Designing a minibinder against a Dscam1 fibronectin type-III domain

The target is a fibronectin type-III domain of Drosophila Dscam1: APTDVKALVMGNAAILVSWRPPAQPNGIITQYTVYSKAEGAETETKTQKVPHYQMSFEATELEKNKPYEFWVTASTTIGEGQQSKSIVAMPSDQ

The starting binder has 93 residues: SNYSNPFTADDLQEHFEENLGGAVEAAREESGEATEEKVREIFADMQRDIIKSMKPGLSKERIEEIISAIVEAFMKGEDLSELAEEVYDELFQ

Here is the predicted structure of the unmutated complex.
Amino acid sequence: APTDVKALVMGNAAILVSWRPPAQPNGIITQYTVYSKAEGAETETKTQKVPHYQMSFEATELEKNKPYEFWVTASTTIGEGQQSKSIVAMPSDQ
Amino acid sequence: SNYSNPFTADDLQEHFEENLGGAVEAAREESGEATEEKVREIFADMQRDIIKSMKPGLSKERIEEIISAIVEAFMKGEDLSELAEEVYDELFQ
């Protein structure tokens, strides 16, 4: 699983999600998938895939003052790996 | 209670370093070696919009200057802590 996942609050209701590669990759990483979910029982989980060399993703167009949960997976040719620990951040209201 | 995640200069340094490591790997895959020019191209493609989001008032020229300085220092193996603090102050203060 990717490690040291951080969600950094930025202006304009954007959140930068950053991470480090898995400590024990089981093969060549082909991509990362960033999952985001607004806090709440009925919210959809959104996904975004990024190239294997990218260690960050900027989530935009989020609802201000609403917490979002993020987690990341790394995929290899074998498949998608174990998810990271989740982190919660709330977009800026400025 | 608030769910703010403070963004520090150390966080910025880590962000740059992890994505520079990725850019070096990508450059080697694309061209067989990680020249500074190729690394800068890949890193800039990843980071240009993110830096603009951090400080929307920056000119395109200033963003490229910041990227070039970071890449140059990283490729020389220099400690990025002072540069990251300077960039942090420019972007967030």

The site is mostly strand surface. The target's Leu8, Met10 and Leu16 form a hydrophobic patch, Lys6 and Arg20 supply positive charge, a loop presents His52 through Met55, and another strand carries Ile87 and Val88. All structures and binding outcomes here are computed predictions, not measurements. Each step mutates the template, meaning the best binder so far.

We begin with aspartate in place of Glu29, which hydrogen-bonds to target His52, and leucine in place of Ile42, which rests against target Tyr53. With both introduced, the predicted complex is about as tight as before, so the template stays. Leu42 keeps its partner, while Asp29 loses the histidine, probably for lack of reach.

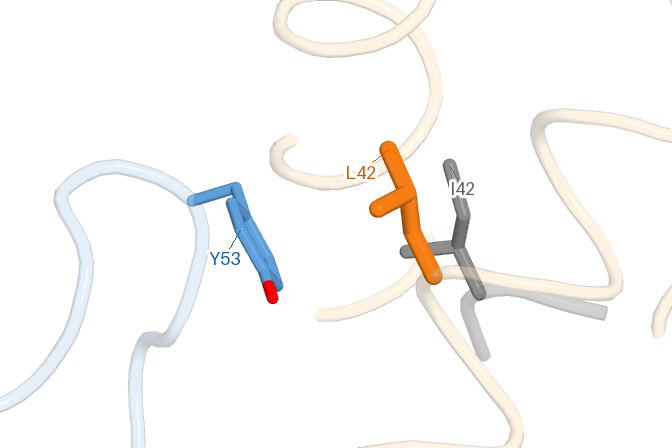
Leucine in place of Ile42 beside target Tyr53, with the old side chain gray, the new one orange and target residues blue. Here and below, any dashes link polar atoms that lie close in one sampled model; the text goes by what most predictions agree on, which may be fewer bonds.

Next, leucine goes in place of both Glu14, which pairs with target Lys6 and Arg20, and Asn19, which hydrogen-bonds to the backbone of target Met55. The model suggests looser binding, and the pair is dropped. No reliable pose emerges. Leucine can make neither polar interaction, so either mutation could be responsible.

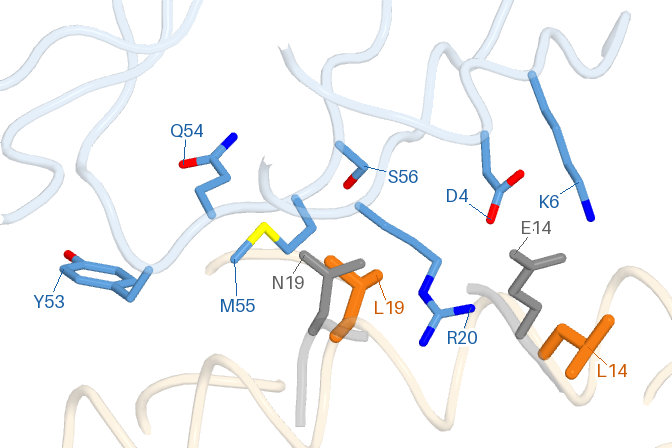
Leucines in place of Glu14 and Asn19, near target Lys6, Arg20 and Met55.

Valine in place of Tyr3, which lies against target Pro67 and Val88, comes with aspartate in place of Glu14. This variant is predicted to perform on par with the template and is not kept. Val3 makes no stable contact, Asp14 pairs only with target Arg20, and binder Phe92 reaches target Leu8, perhaps compensating.

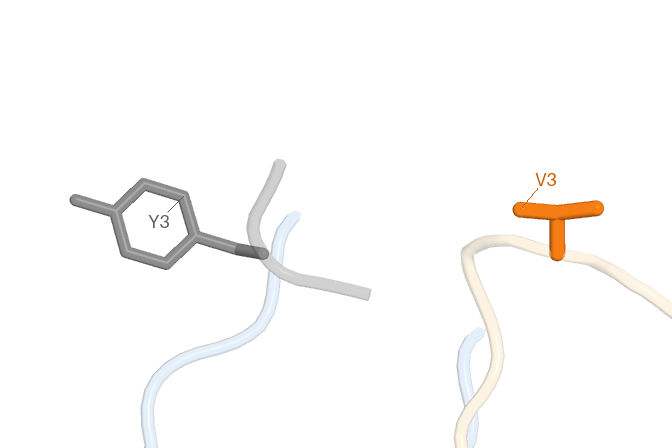
Valine in place of Tyr3, with the old binder overlaid on the new pose and no target residue near enough to draw.

Aspartate in place of Glu14, the partner of target Lys6 and Arg20, is then tried alone. Its computed performance matches the template, which stays. Asp14 keeps only the Arg20 bridge but no longer sits close to the target's acidic Asp4, so the effects may cancel.

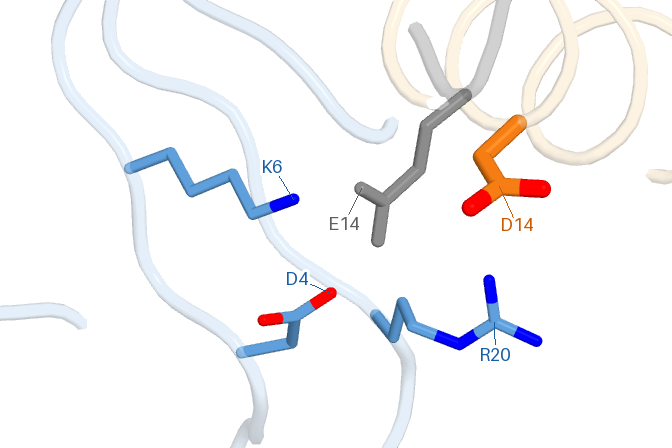
Aspartate in place of Glu14, with target Asp4, Lys6 and Arg20.

The next step puts alanine in place of Ser4, which has no lasting contact, and tyrosine in place of His15, which touches target Leu16. The modeled complex is tighter, and this becomes the template. Ala4 nestles against target Ala7 and Ile87 and forms a backbone hydrogen bond with Val88, while Tyr15 spreads across target Leu16, Ser18 and Ser56. Both plausibly improve packing, though their shares cannot be separated.

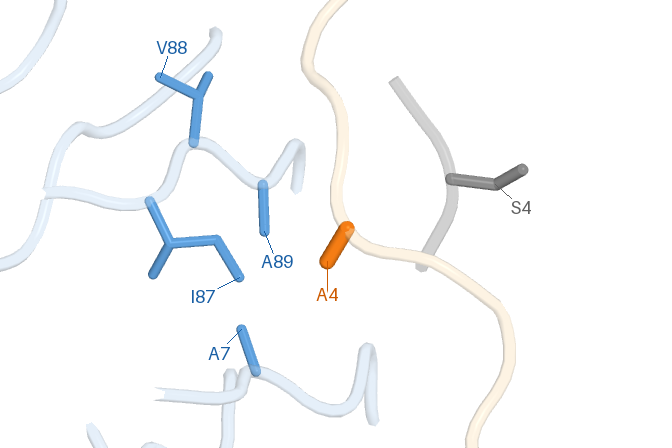
Alanine in place of Ser4 near target Ala7, Ile87 and Val88, with the old binder overlaid on the new pose.

Threonine then goes in place of Glu18, which lies against target Met55 and forms a salt bridge with Arg20. The model suggests that this tightens binding, and it is carried forward. Thr18 retains only the Met55 contact, so the contacts do not explain the gain.

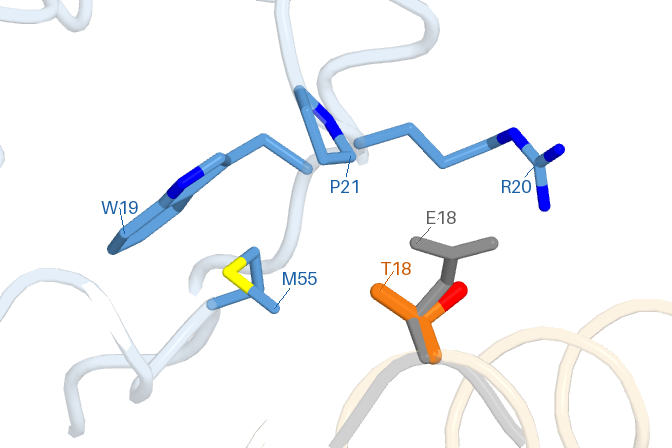
Threonine in place of Glu18, near target Arg20 and Met55.

Glutamate in place of Asn5, which grazes target Ala7, is paired with glycine in place of Ala26, which sits against target Tyr53. The variant is predicted to outperform the template and replaces it. Neither new residue makes much contact, but binder Glu29 and Ile42 now lean on target His52 and Tyr53, and binder Gln47 hydrogen-bonds to target Ser56. Removing a methyl group may let the helices settle differently, although Glu5 could also contribute.

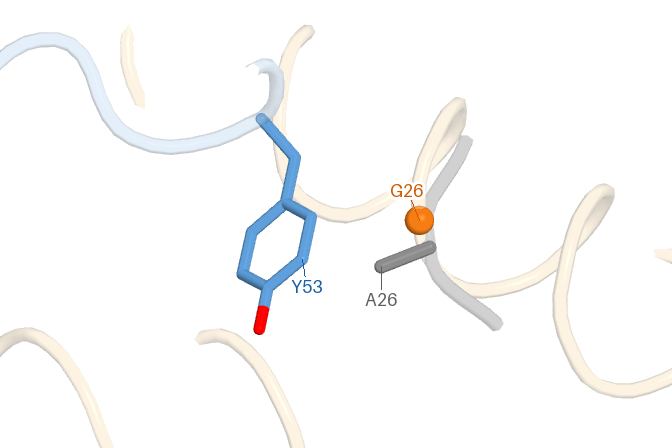
Glycine in place of Ala26, beside target Tyr53.

Aspartate in place of Glu14 returns, now with glutamine in place of Glu30. In this template Glu14 pairs with target Lys6 near Asp4, and Glu30 has no steady partner. Computed performance improves, and both mutations stay. Asp14 bridges to target Arg20, and Gln30 brushes target Tyr53. Since aspartate alone made no difference earlier, the gain may come from Gln30 or from the changed surroundings, where binder position 18 no longer engages Arg20.

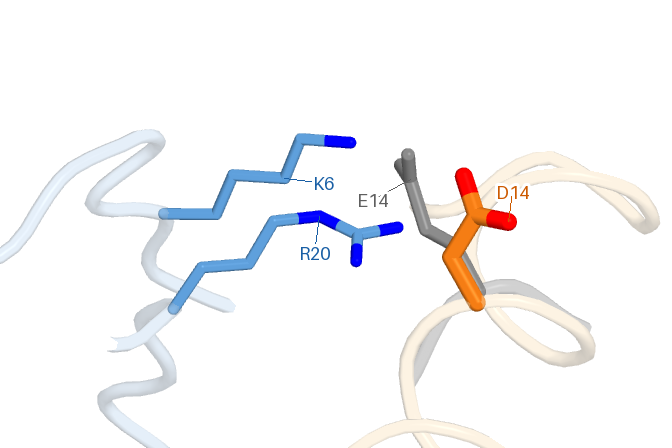
Aspartate in place of Glu14, with target Lys6 and Arg20.

Next come asparagine in place of Asp14, the partner of target Arg20, and phenylalanine in place of Gln47, the partner of target Ser56. The predicted complex is much weaker, and the template stays. Asn14 only skims the arginine, and Phe47 finds no stable contact. Losing a salt bridge and a hydrogen bond together is the likely cost.

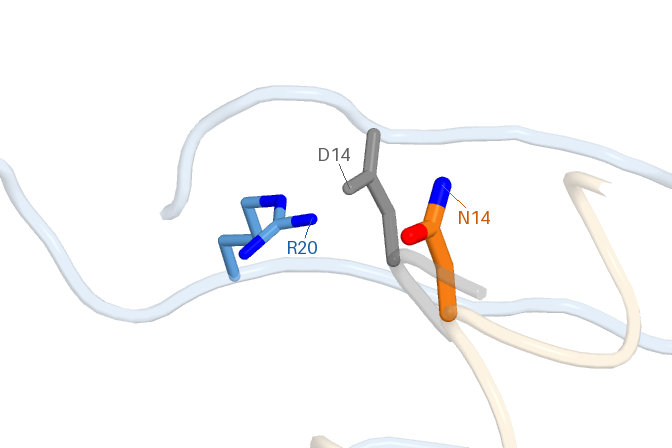
Asparagine in place of Asp14, beside target Arg20.

Phenylalanine goes in place of Ser1, which grazes target Val88, and methionine in place of Asn19, which bonds to the backbone of target Met55. The model suggests far looser binding, so neither is kept. Phe1 lies on target Glu69 and Val88, and Met19 on target Met55 and Ser56, but the hydrogen bonds from binder positions 19 and 47 disappear. The added packing apparently cannot replace them.

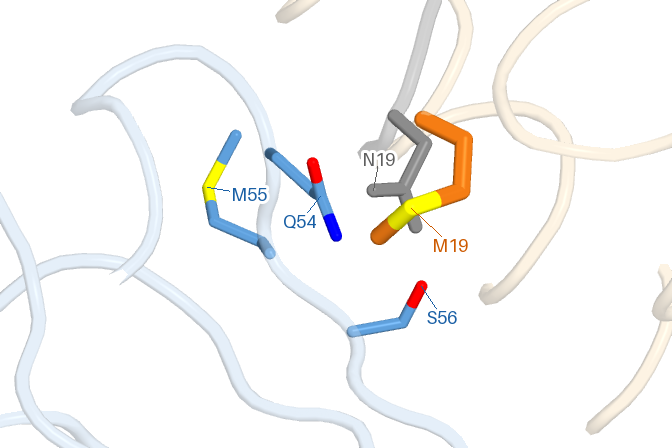
Methionine in place of Asn19, with target Gln54, Met55 and Ser56.

Leucine in place of Phe7, which rests on target Leu8, accompanies tryptophan in place of Met54, which lightly touches the hydrophobic patch. This variant is predicted to perform far worse and is set aside. Leu7 still meets target Leu8 and Trp54 covers Met10 and Leu16, but binder Met46, Gln47 and Ser53 lose contacts. The bulky indole may displace their helix, or leucine may fill the phenylalanine's space poorly.

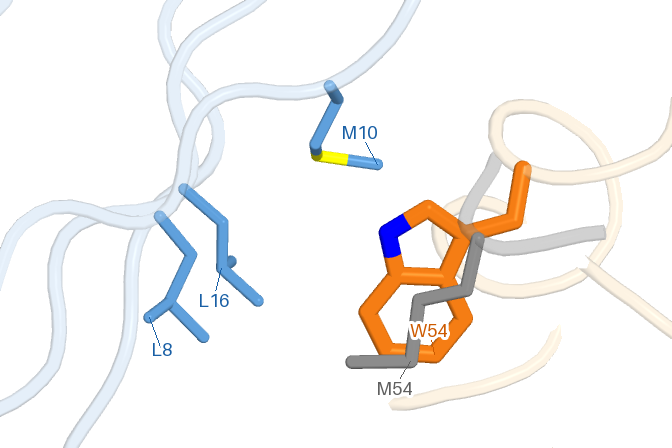
Tryptophan in place of Met54, with target Leu8, Met10 and Leu16.

Another step puts tyrosine in place of Asp11, which pairs with target Lys6, and phenylalanine in place of Met54 over the same patch. Computed performance falls far below the template, which is retained. Tyr11 lies along target Lys6 and hydrogen-bonds to Ser18, and Phe54 engages the whole patch. However, the salt bridge is gone, and binder Tyr3, Ser53 and Phe92 lose packing, which suggests that the rings disturb the wider fit.

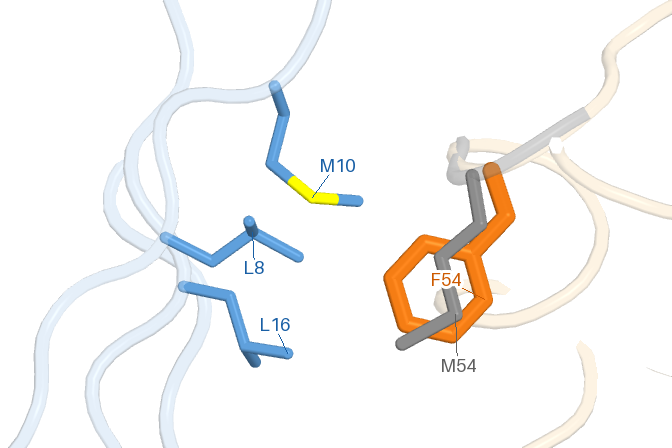
Phenylalanine in place of Met54, with target Leu8, Met10 and Leu16.

Tyrosine then goes in place of Asn2, whose backbone bonds to that of target Val88, and glutamine in place of Pro6, which brushes target Leu8. The modeled complex is much weaker, and both are discarded. Tyr2 loses the backbone bond, and Gln6 has no steady partner. The original residues may hold this loop in shape against the target strand.

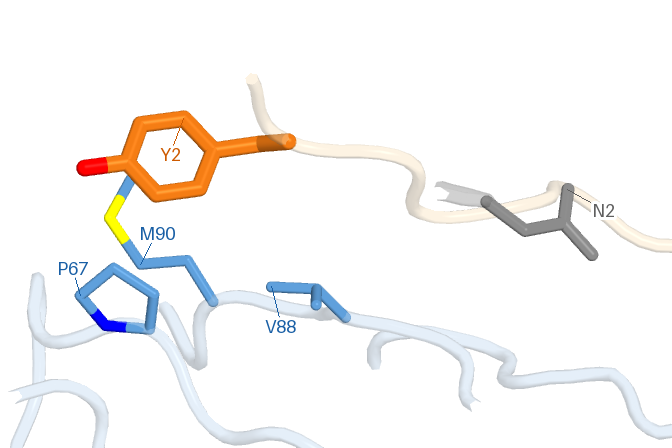
Tyrosine in place of Asn2 near target Pro67, Val88 and Met90, with the old binder overlaid on the new pose.

Tryptophan in place of Pro6, beside target Leu8, comes with lysine in place of Ser53, which touches target Met10 and hydrogen-bonds to Glu58. The model suggests greatly loosened binding, so the template stands. Trp6 contacts target Lys6 and Leu8, and Lys53 forms a salt bridge with target Glu58. Apart from binder Gln47 losing its hydrogen bond, the contacts offer little explanation.

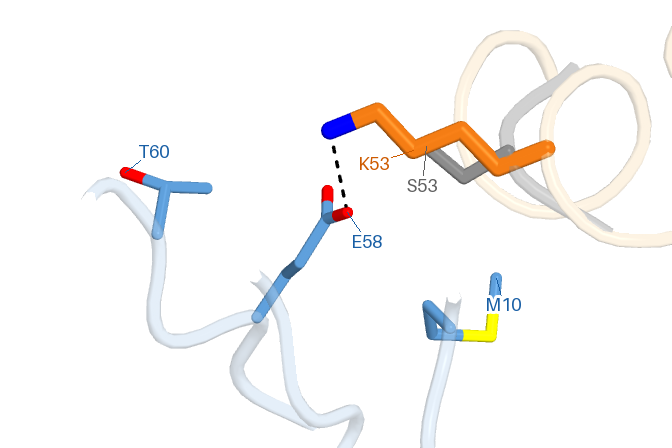
Lysine in place of Ser53, with target Met10, Glu58 and Thr60.

Methionine in place of Phe7, the ring against target Leu8, is tested alone. The variant is predicted to perform far worse and is dropped. Met7 still reaches Leu8, but binder Gln47 and Ser53 lose their contacts with target Ser56 and Met10. A rigid ring probably seats the binder in a way that an aliphatic chain does not, which also fits the earlier leucine variant.

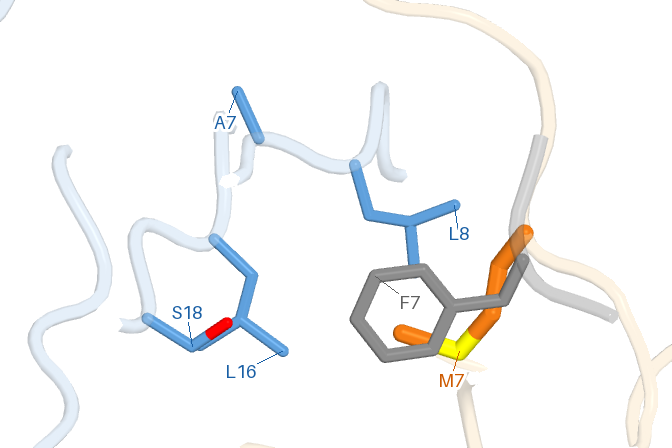
Methionine in place of Phe7, near target Leu8 and Leu16.

Leucine goes in place of Phe92, which also rests on target Leu8. Computed performance is better, and the mutation is kept. Leu92 holds that contact, while binder Phe7 gains target Leu16, binder Ile50 gains target Met10, and binder Gln30 hydrogen-bonds to target Tyr53. The smaller side chain may allow a closer fit around the patch.

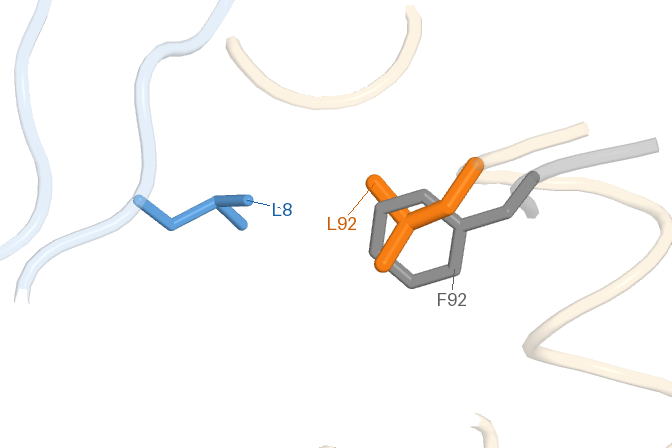
Leucine in place of Phe92, beside target Leu8.

This is the best design overall, predicted to bind far better than the start. It carries Ala4, Glu5, Asp14, Tyr15, Thr18, Gly26, Gln30 and Leu92: SNYAEPFTADDLQDYFETNLGGAVEGAREQSGEATEEKVREIFADMQRDIIKSMKPGLSKERIEEIISAIVEAFMKGEDLSELAEEVYDELLQ

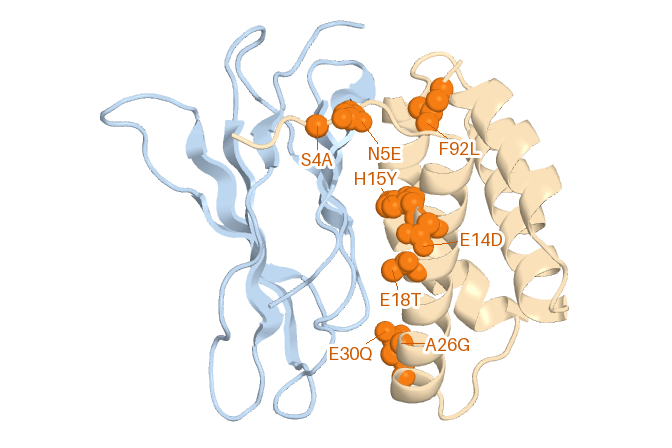
The final complex, with the target pale blue, the binder pale orange and side chains that differ from the start as orange spheres.

The predictions favor a binder that covers the target's hydrophobic patch with aromatic rings at positions 7 and 15 and aliphatic side chains at 50, 54 and 92. Around this core, they favor acids at binder positions 11 and 14 facing target Lys6 and Arg20, and amides at 19 and 47 bonding to the target's Met55 backbone and Ser56. Small residues suit binder positions 4, 18, 26 and 53, with the N-terminal backbone paired to target Val88. Much of this rests on paired mutations, so the clearest individual preferences are Phe7, Thr18 and Leu92. The models argue against trading the polar anchors for hydrophobic groups, adding bulk at 53 or 54, or replacing Asn2 and Pro6, even when the new side chain makes more contacts of its own.